# Mutating an antibody Fv against a GYD family protein

Target, a GYD family protein from Cupriavidus sp. USMAHM13: MPTFIMLTRLNPDAVRSPSGLEQLEREAMKRVRQECPDVKWLNSYAVLGPCDYLDVFTASDIETAARVSTLIRTFGHAQTEIWTATEWDRFKEIVRTLPGPG

Starting Fv: VH: EVQLVESGPALVKPTQTLTLTCSFSGFSVSTSSVEISWIRQPPGKALEWLALIDVSDSSNYITYSSSLKTRLTISKDTSKSQVVLTMTNMDPVDTATYYCARNKLHSTIKNLTFDLWGRGTLVTVSS VL: QPVLTQPPSASGTPGQRVTISCSGSSSNILYNYVSWYQQVPGTAPKLLIYGDDKRPSGVPDRFSGSKSATSASLAISGLQSEDEADYYCAAQSSSNGDITVFGGGTKLTVL

This is the structural model for those sequences.
């Protein structure tokens, strides 16, 4: 299954208290469970950079990843960016099948 | 420490509505995000999840078992630290031990489990 | 017909290793994490394994979980008499949206 990386930036007014952060996570995950089958979350990070969260998940296809991103953007009060990703070992397998220059 | 205690009638007649209460303690609904589920187990049979409610002051999230949703209503009374389940049109096949349980979201992998259970309350449905 | 299929019973003697299987589908076991619950007769269930293979604090390391495709397995090494209980696998069900469906349960007898 393809791997996706989702970067999330909360809108300024999405969280008004520390407990609101956990609440927002649970509400988002409830919607994703209901509307986005075949999503498996591999890792999640709070990040100190241009976004607030980095999540790594697998999904059956890009349309499923788009559904996840759209749900987070619409009711999670957030902006998202989705990257497709290939595990490094799998990428090396692909490279081994490519012809040399020339 | 979070504690969950189920209460309700031990005997219900067929067609009546069952009302069960889960009393919770050990956290504040204004500062904590906790979800509570109801699960039942007929004598000698498997577990069956029924419903889930977020008990925090800031949420109205509820979800029901797809097979039983037309018979179930879950609600909360945060001033009394209680979750209430009603189940309509009871039948002898609904005889079971009813548990309330705390949901735990394991956030790194976003896996939802039942990490704390009440002792359960047996409800018998017969005439 | 439970969504997740477990053998109805299993047995072993103290010190042995026992495995309990759980068969499902892509809409539950393959794409969702599996958890396992232990229920000693007359008591409420207890979370034993989450995330396919992770133990909560307080669960002995002789309990281990694994998963391959649409099948999950609970292994108990160094079997003890106190391990006599019912064991249930569980996972989210994407096909109907239920947050959890349980297996039919396996009664483990320690001989």
């Amino acid at each position: 299954m393809p791997t996706f990386i989702m970067l999330t930036r909360l809108n300024p007014d999405a969280v008004r208290s520390p407990s609101g952060l956990e609440q927002l996570e649970r509400e988002a995950m409830k919607r994703v469970r209901q509307e986005c089958p075949d999503v498996k979350w591999l890792n999640s990070y709070a990040v100190l950079g241009p976004c607030d969260y980095l999540d790594v998940f697998t999904a059956s296809d890009i349309e499923t990843a788009a559904r996840v991103s759209t749900l987070i953007r619409t009711f999670g009060h957030a902006q998202t960016e989705i990257w497709t990703a290939t595990e490094w070992d799998r990428f090396k397998e692909i490279v081994r099948t490519l012809p040399g220059p020339g | 420490e979070v504690q969950l205690v189920e209460s309700g009638p031990a005997l219900v007649k067929p067609t009546q509505t069952l009302t069960l209460t889960c009393s919770f303690s050990g956290f504040s609904v204004s500062t904590s995000s906790v979800e509570i589920s109801w699960i039942r187990q007929p004598p000698g049979k498997a577990l069956e999840w029924l419903a889930l409610i977020d008990v925090s002051d800031s949420s109205n999230y509820i979800t029901y078992s797809s097979s039983l949703k037309t018979r179930l209503t879950i609600s909360k009374d945060t001033s009394k630290s209680q979750v209430v389940l009603t189940m309509t049109n009871m039948d002898p096949v609904d005889t079971a031990t009813y548990y309330c349980a705390r949901n735990k979201l394991h956030s790194t992998i976003k896996n939802l489990t039942f990490d704390l259970w009440g002792r359960g309350t047996l409800v018998t449905v017969s005439s | 017909q439970p969504v997740l299929t477990q053998p109805p019973s299993a047995s072993g003697t103290p010190g042995q290793r026992v495995t309990i299987s759980c068969s499902g589908s892509s809409s539950n076991i393959l794409y969702n994490y599996v958890s396992w619950y232990q229920q000693v007769p007359g008591t409420a269930p207890k979370l034993l394994i989450y995330g396919d293979d992770k133990r909560p604090s307080g669960v002995p390391d002789r309990f281990s979980g694994s998963k391959s495709a649409t099948s999950a397995s609970l292994a108990i090494s160094g079997l003890q008499s106190e391990d006599e209980a019912d064991y249930y696998c569980a996972a989210q069900s994407s096909s109907n949206g239920d947050i959890t469906v349980f297996g039919g349960g396996t009664k483990l007898t320690v001989l």

The site spans a helical surface rich in charged target residues (E25, R26, E27, K30, R33), strand residues V39 to S44 and D55, and loop residues M1, P37 and D38. Initially, the heavy chain (HC) meets the helical surface and reaches the strands through CDR-H3, while the light chain (LC) lies against target M1, P37, K40 and W41.

Numbering is sequential along each chain, and residues without an HC or LC label belong to the target. Each variant is built on and compared with the current lead, the best design so far. All structures and binding outcomes here are computed, and none comes from an assay.

## 1. LC I99H

LC I99H is predicted to impair binding. The CDR-L3 isoleucine only grazes R33, and the histidine variant has no reliable pose, so contacts cannot explain the loss. The starting design remains the lead.

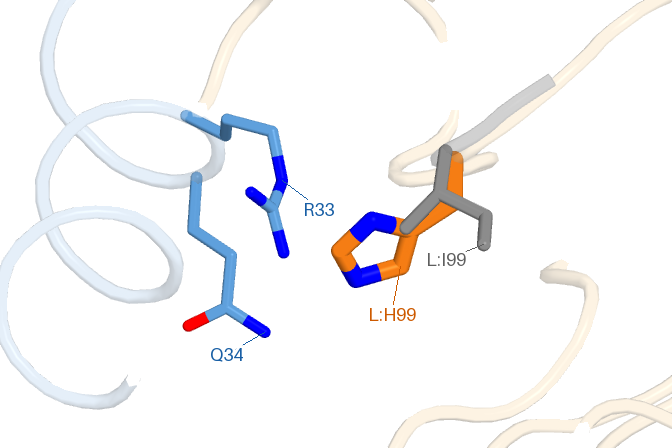
LC I99H overlaid on the earlier pose near R33 and Q34, with the old side chain gray, the new one orange and target residues blue. In every panel, a dashed line is a polar contact in that particular model; the discussion ignores those that don't recur across predictions.

## 2. HC L105Y/T108S

This CDR-H3 pair is predicted to boost binding greatly. HC L105 rests against E25, whereas tyrosine packs against both E25 and R26 and hydrogen-bonds to E25. HC S108 keeps threonine's backbone bonding with S44, and HC S107 loses its bond to E25. A ring lying along long charged side chains, with a hydroxyl for the carboxylate, plausibly helps, though neither mutation is tested alone. Both enter the lead.

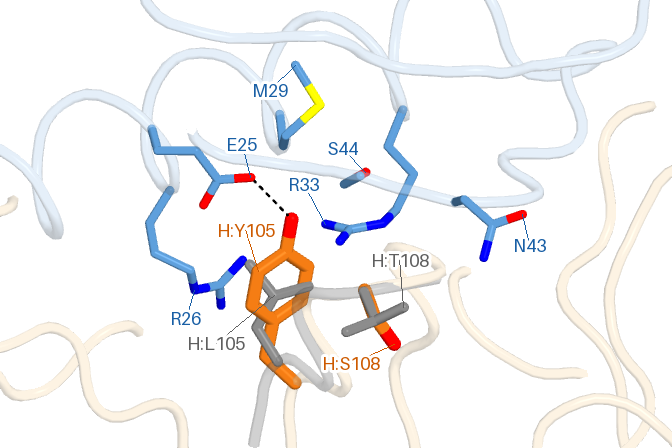
HC L105Y/T108S with E25, R26 and S44.

## 3. LC Y31N/N96S

Binding is predicted to improve with LC Y31N/N96S. In CDR-L1, asparagine touches M1 as tyrosine did, while LC position 96 in CDR-L3 makes no lasting contact either way. LC Q92 gains a hydrogen bond to the P37 backbone, and LC S94 stops packing on P37. The benefit may be indirect and cannot be assigned to either mutation. Both are carried forward.

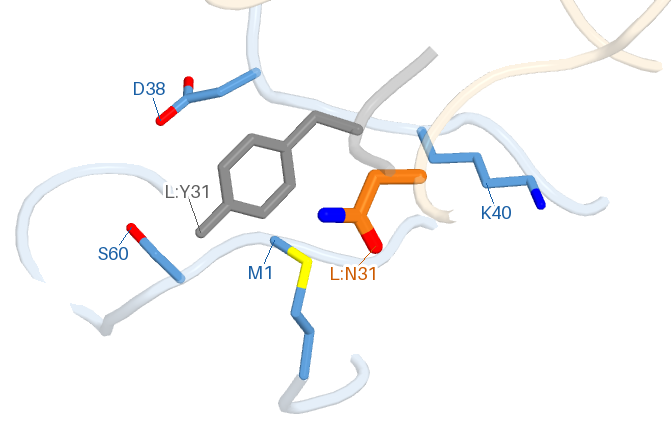
LC Y31N near M1, D38 and K40.

## 4. LC N32K

LC N32K leaves predicted binding essentially unchanged. The CDR-L1 asparagine brushes P37 and K40, while the longer lysine hydrogen-bonds to the backbone of P37 and V39. However, LC Q92 and LC S94 lose their bonds to the P37 backbone, suggesting an even trade. The lead stands.

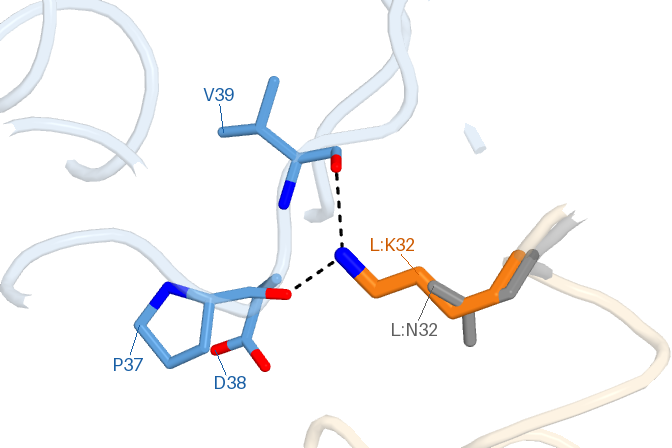
LC N32K beside P37, D38 and V39.

## 5. HC Y105K/I109L

These mutations are predicted to diminish binding sharply, and no dependable pose emerges. Lysine could pair with E25, but it removes the tyrosine ring and brings positive charge near R26. That seems a likelier cause than the conservative change at HC I109, which only skims W41 and L42. Neither is kept.

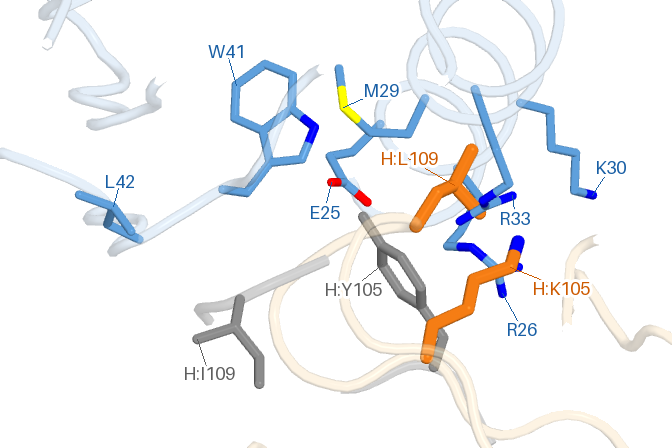
HC Y105K/I109L overlaid on the earlier pose near E25, R26, W41 and L42.

## 6. HC S56T and LC I99N

Predicted binding holds level with HC S56T and LC I99N. Old and new residues alike sit at the fringe, by Q23 and R33 respectively, and small gains and losses elsewhere appear to cancel. LC position 99 evidently need not be hydrophobic. The lead is unchanged.

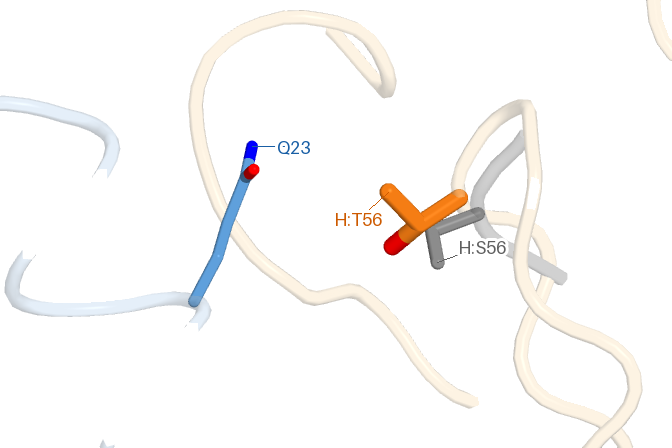
HC S56T near Q23.

## 7. HC D54V/Y105N

HC D54V/Y105N is predicted to impair binding severely and yields no trustworthy pose. Valine cannot form the CDR-H2 aspartate's salt bridge to K30, although it removes a negative charge near E27. Asparagine lacks tyrosine's broad surface for E25 and R26. Either loss could be responsible, and both mutations are dropped.

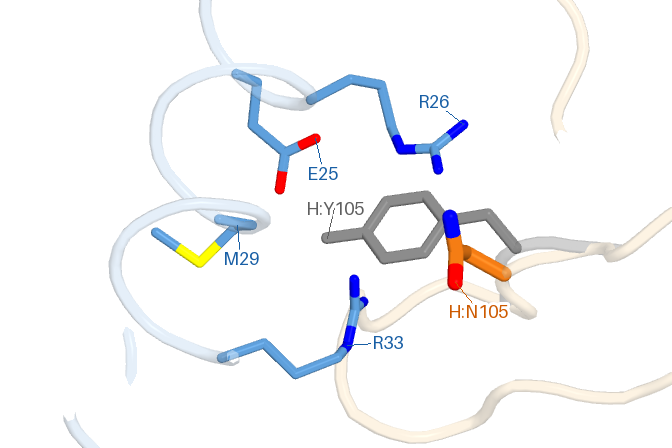
HC Y105N overlaid on the earlier pose near E25 and R26.

## 8. HC I109L and LC Q92E

This pair makes little difference to predicted binding. HC L109 stays marginal to W41 and L42. In CDR-L3, glutamate gives up glutamine's bond to the P37 backbone for packing and a salt bridge with R33, apparently without net benefit. The lead stays, and the tolerance of HC I109L here points to HC Y105K as the problem in variant 5.

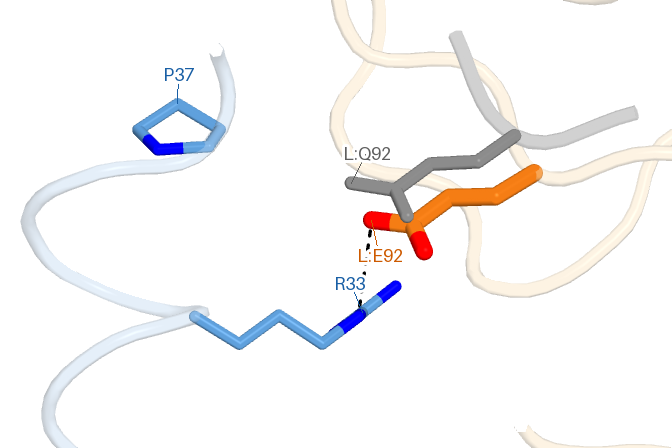
LC Q92E with R33 and P37.

## 9. HC Y61I and LC D52H

Together, these are predicted to diminish binding markedly. HC Y61 packs against K30, but isoleucine hardly reaches K30 or Q34. LC position 52 in CDR-L2 remains peripheral to K40, though histidine removes a negative charge near that lysine. Lost aromatic packing or weaker electrostatic attraction could explain the result, which a new HC E35 salt bridge to R33 does not rescue. The variant is set aside.

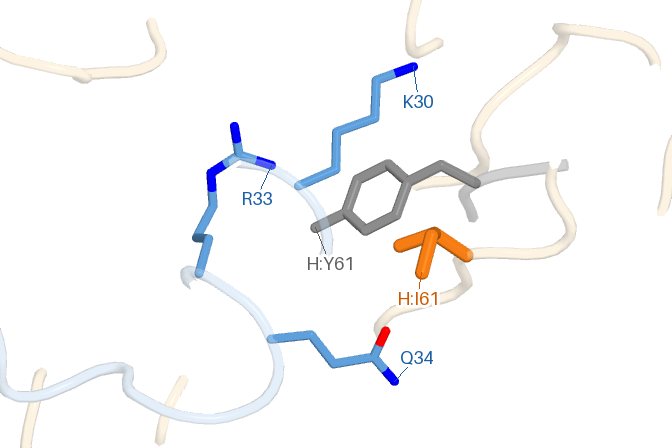
HC Y61I near K30, R33 and Q34.

## 10. HC L112V and LC Y33H

Binding is predicted to stay about the same with this pair. The shorter HC V112 in CDR-H3 no longer packs on R33, which LC Q92 now touches. In CDR-L1, histidine loses tyrosine's packing on K40 and W41 but retains the hydrogen bond to the W41 backbone, perhaps the more important interaction. Neither mutation is adopted.

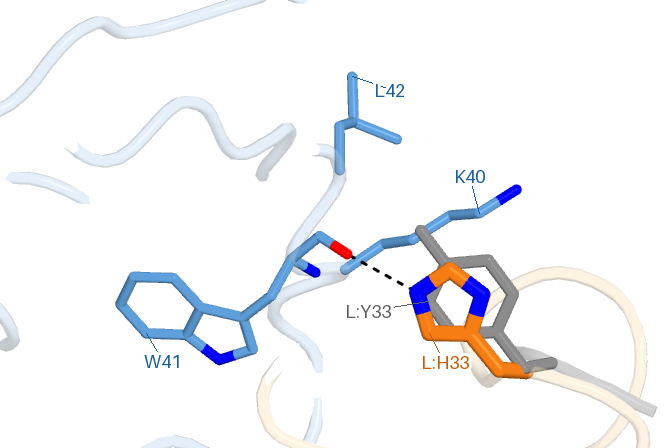
LC Y33H beside K40, W41 and L42.

## 11. LC I29D

LC I29D is predicted to improve binding. Neither residue at this CDR-L1 position contacts the target persistently. Nearby, LC N31 gains hydrogen bonds to the D38 backbone and to K40, and HC S33 gains one to Q23, while LC Q92 and LC S94 lose theirs to P37. Aspartate may act by reshaping the loop or shifting the docking. This becomes the current lead.

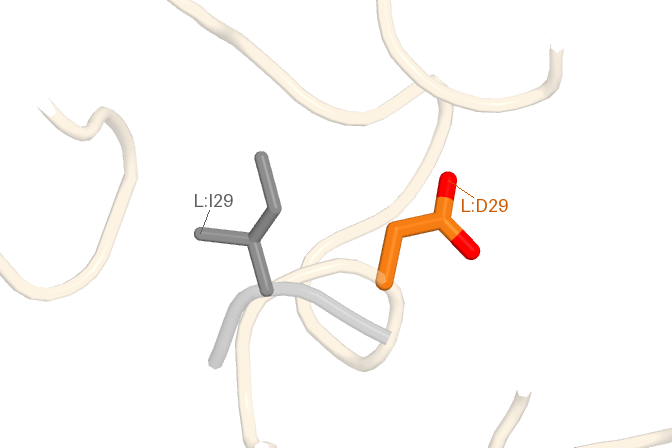
LC I29D, with the old binder overlaid on the new pose and no target residue close enough to draw.

## 12. HC K110I and LC Y33W

This combination is predicted to impair binding. HC K110 in CDR-H3 forms salt bridges with E25 and D55 and packs on M29 and W41, while isoleucine offers only packing on M29 and R33. LC W33 preserves the W41 backbone bond and packs on K40 and L42. The lost salt bridges are the likelier cause, though not isolated. The lead is retained.

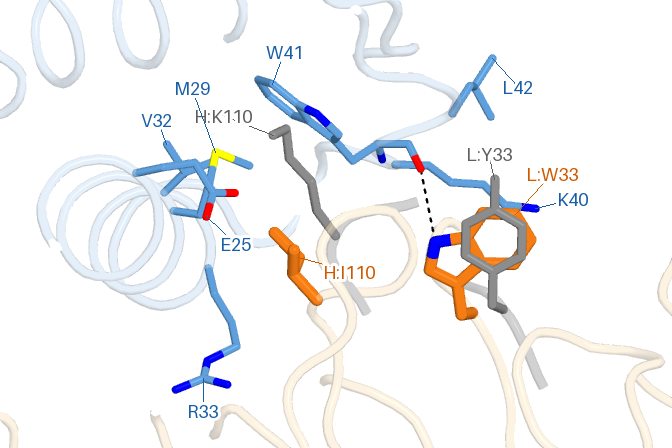
HC K110I and LC Y33W among E25, M29, R33, K40, W41 and L42.

## 13. HC S33R/S107T

HC S33R/S107T is predicted to diminish binding. The CDR-H1 serine hydrogen-bonds to Q23 and K30. Arginine packs on E22, Q23 and R26 but loses those bonds and sits close to positive R26 and K30, which probably repel it. HC position 107 remains marginal to S44. Neither mutation is kept.

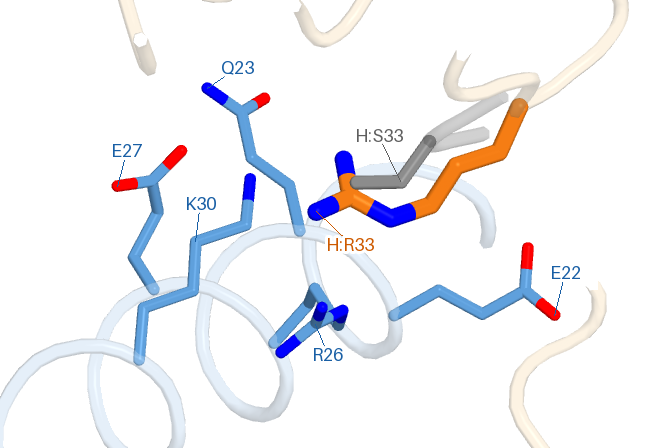
HC S33R near E22, Q23, R26 and K30, with the old binder overlaid on the new pose.

## 14. HC S59H/S107N

These changes are predicted to impair binding substantially. HC S59 in CDR-H2 hydrogen-bonds to E27 and K30, whereas histidine makes no sustained contact. HC S33 also loses its bonds to Q23 and K30, and HC N107 only grazes E25 and S44. The bulkier histidine may disrupt a close-fitting polar network. The lead holds.

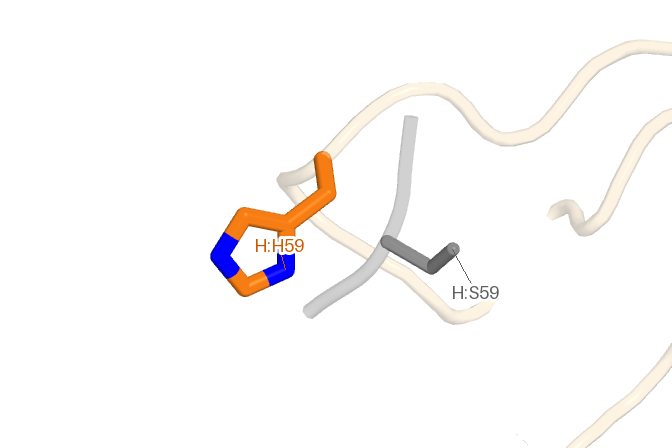
HC S59H, with the old binder overlaid on the new pose and no target residue within drawing range.

## 15. HC Y105D/K110R

Binding is predicted to diminish steeply with HC Y105D/K110R. Arginine preserves lysine's salt bridges and packing and adds a hydrogen bond to S44. Aspartate loses tyrosine's hold on E25 and R26, making it the probable cause, in keeping with variants 5 and 7. Both are discarded.

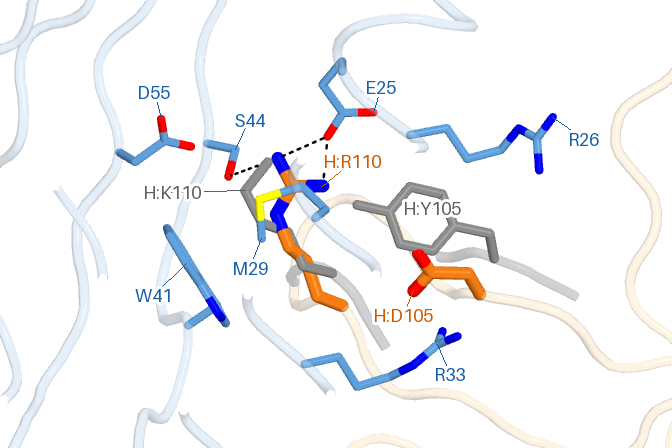
HC Y105D/K110R with E25, R26, W41, S44 and D55.

## 16. HC L112M and LC Y33L

This pair is predicted to impair binding heavily. HC M112 packs on R33 as leucine does, but LC L33 scarcely touches W41 and cannot donate a side-chain hydrogen bond. Tyrosine, histidine and tryptophan all bond to the W41 backbone, so that loss plausibly matters. LC N31 also loses its bond to D38. The lead stays as it is.

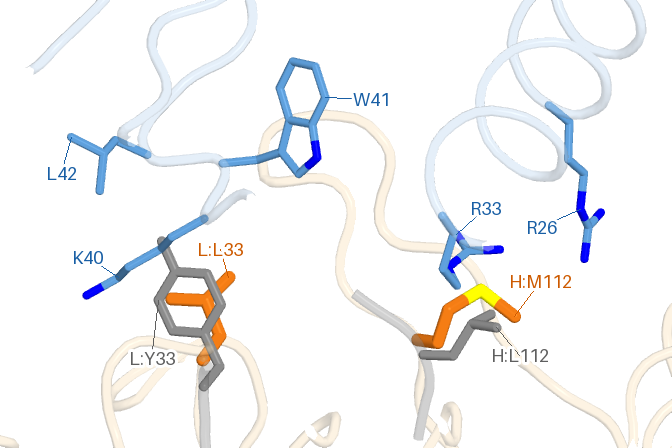
HC L112M and LC Y33L near R33, K40 and W41.

## 17. LC S94H

LC S94H has no appreciable effect on predicted binding. In CDR-L3, histidine keeps serine's packing on D38 and adds a hydrogen bond to it. LC N31 loses its bonds to D38 and K40, possibly offsetting this and other new bonds. The mutation is not adopted.

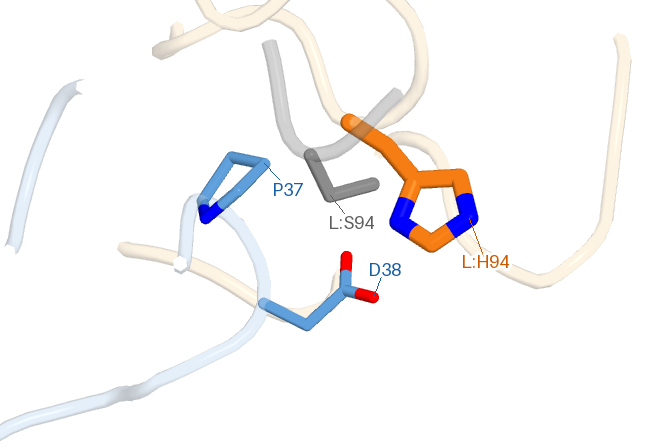
LC S94H beside P37 and D38.

## The final design

Variant 11 is the best overall, carrying HC L105Y/T108S and LC I29D/Y31N/N96S. It is predicted to bind far better than the starting design, with moderate confidence in the modelled interface.

Final Fv: VH: EVQLVESGPALVKPTQTLTLTCSFSGFSVSTSSVEISWIRQPPGKALEWLALIDVSDSSNYITYSSSLKTRLTISKDTSKSQVVLTMTNMDPVDTATYYCARNKYHSSIKNLTFDLWGRGTLVTVSS VL: QPVLTQPPSASGTPGQRVTISCSGSSSNDLNNYVSWYQQVPGTAPKLLIYGDDKRPSGVPDRFSGSKSATSASLAISGLQSEDEADYYCAAQSSSSGDITVFGGGTKLTVL

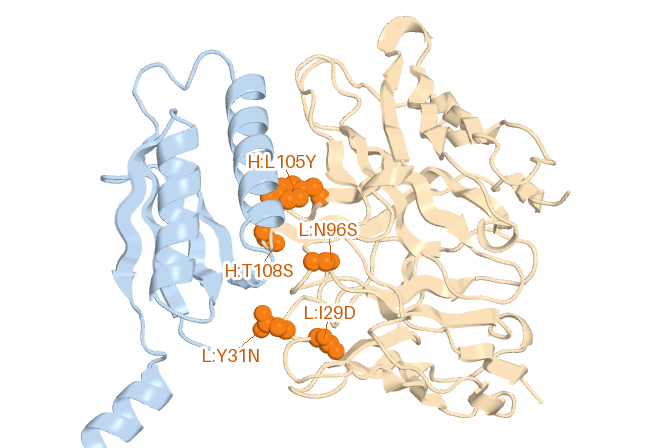
The final complex, with the target pale blue, the binder pale orange and side chains differing from the start as orange spheres.

## What this target wants

The predictions favor tyrosine at HC 105, spanning E25 and R26, and a long positive side chain at HC 110, bridging E25 and D55. Along the helical surface, they favor small hydrogen-bonding serines at HC 33 and 59, acidic HC E35 and HC D54 facing R26 and K30, and aromatic HC Y61 against K30. At the strand edge, HC S108 bonds to S44 through its backbone, and LC 33 appears to need a ring that can donate a hydrogen bond to the W41 backbone. LC D29 helps without direct contact, while neighbouring LC N31 engages D38 and K40.

They disfavor lysine, asparagine or aspartate at HC 105, bulky replacements for the CDR-H1 and CDR-H2 serines, aliphatic substitutes at HC 54, 61 and 110 or LC 33, and histidine at LC 99. Most of these preferences are inferred from paired mutations. New bonds around R33, P37 and D38 bring little predicted benefit when they displace existing ones.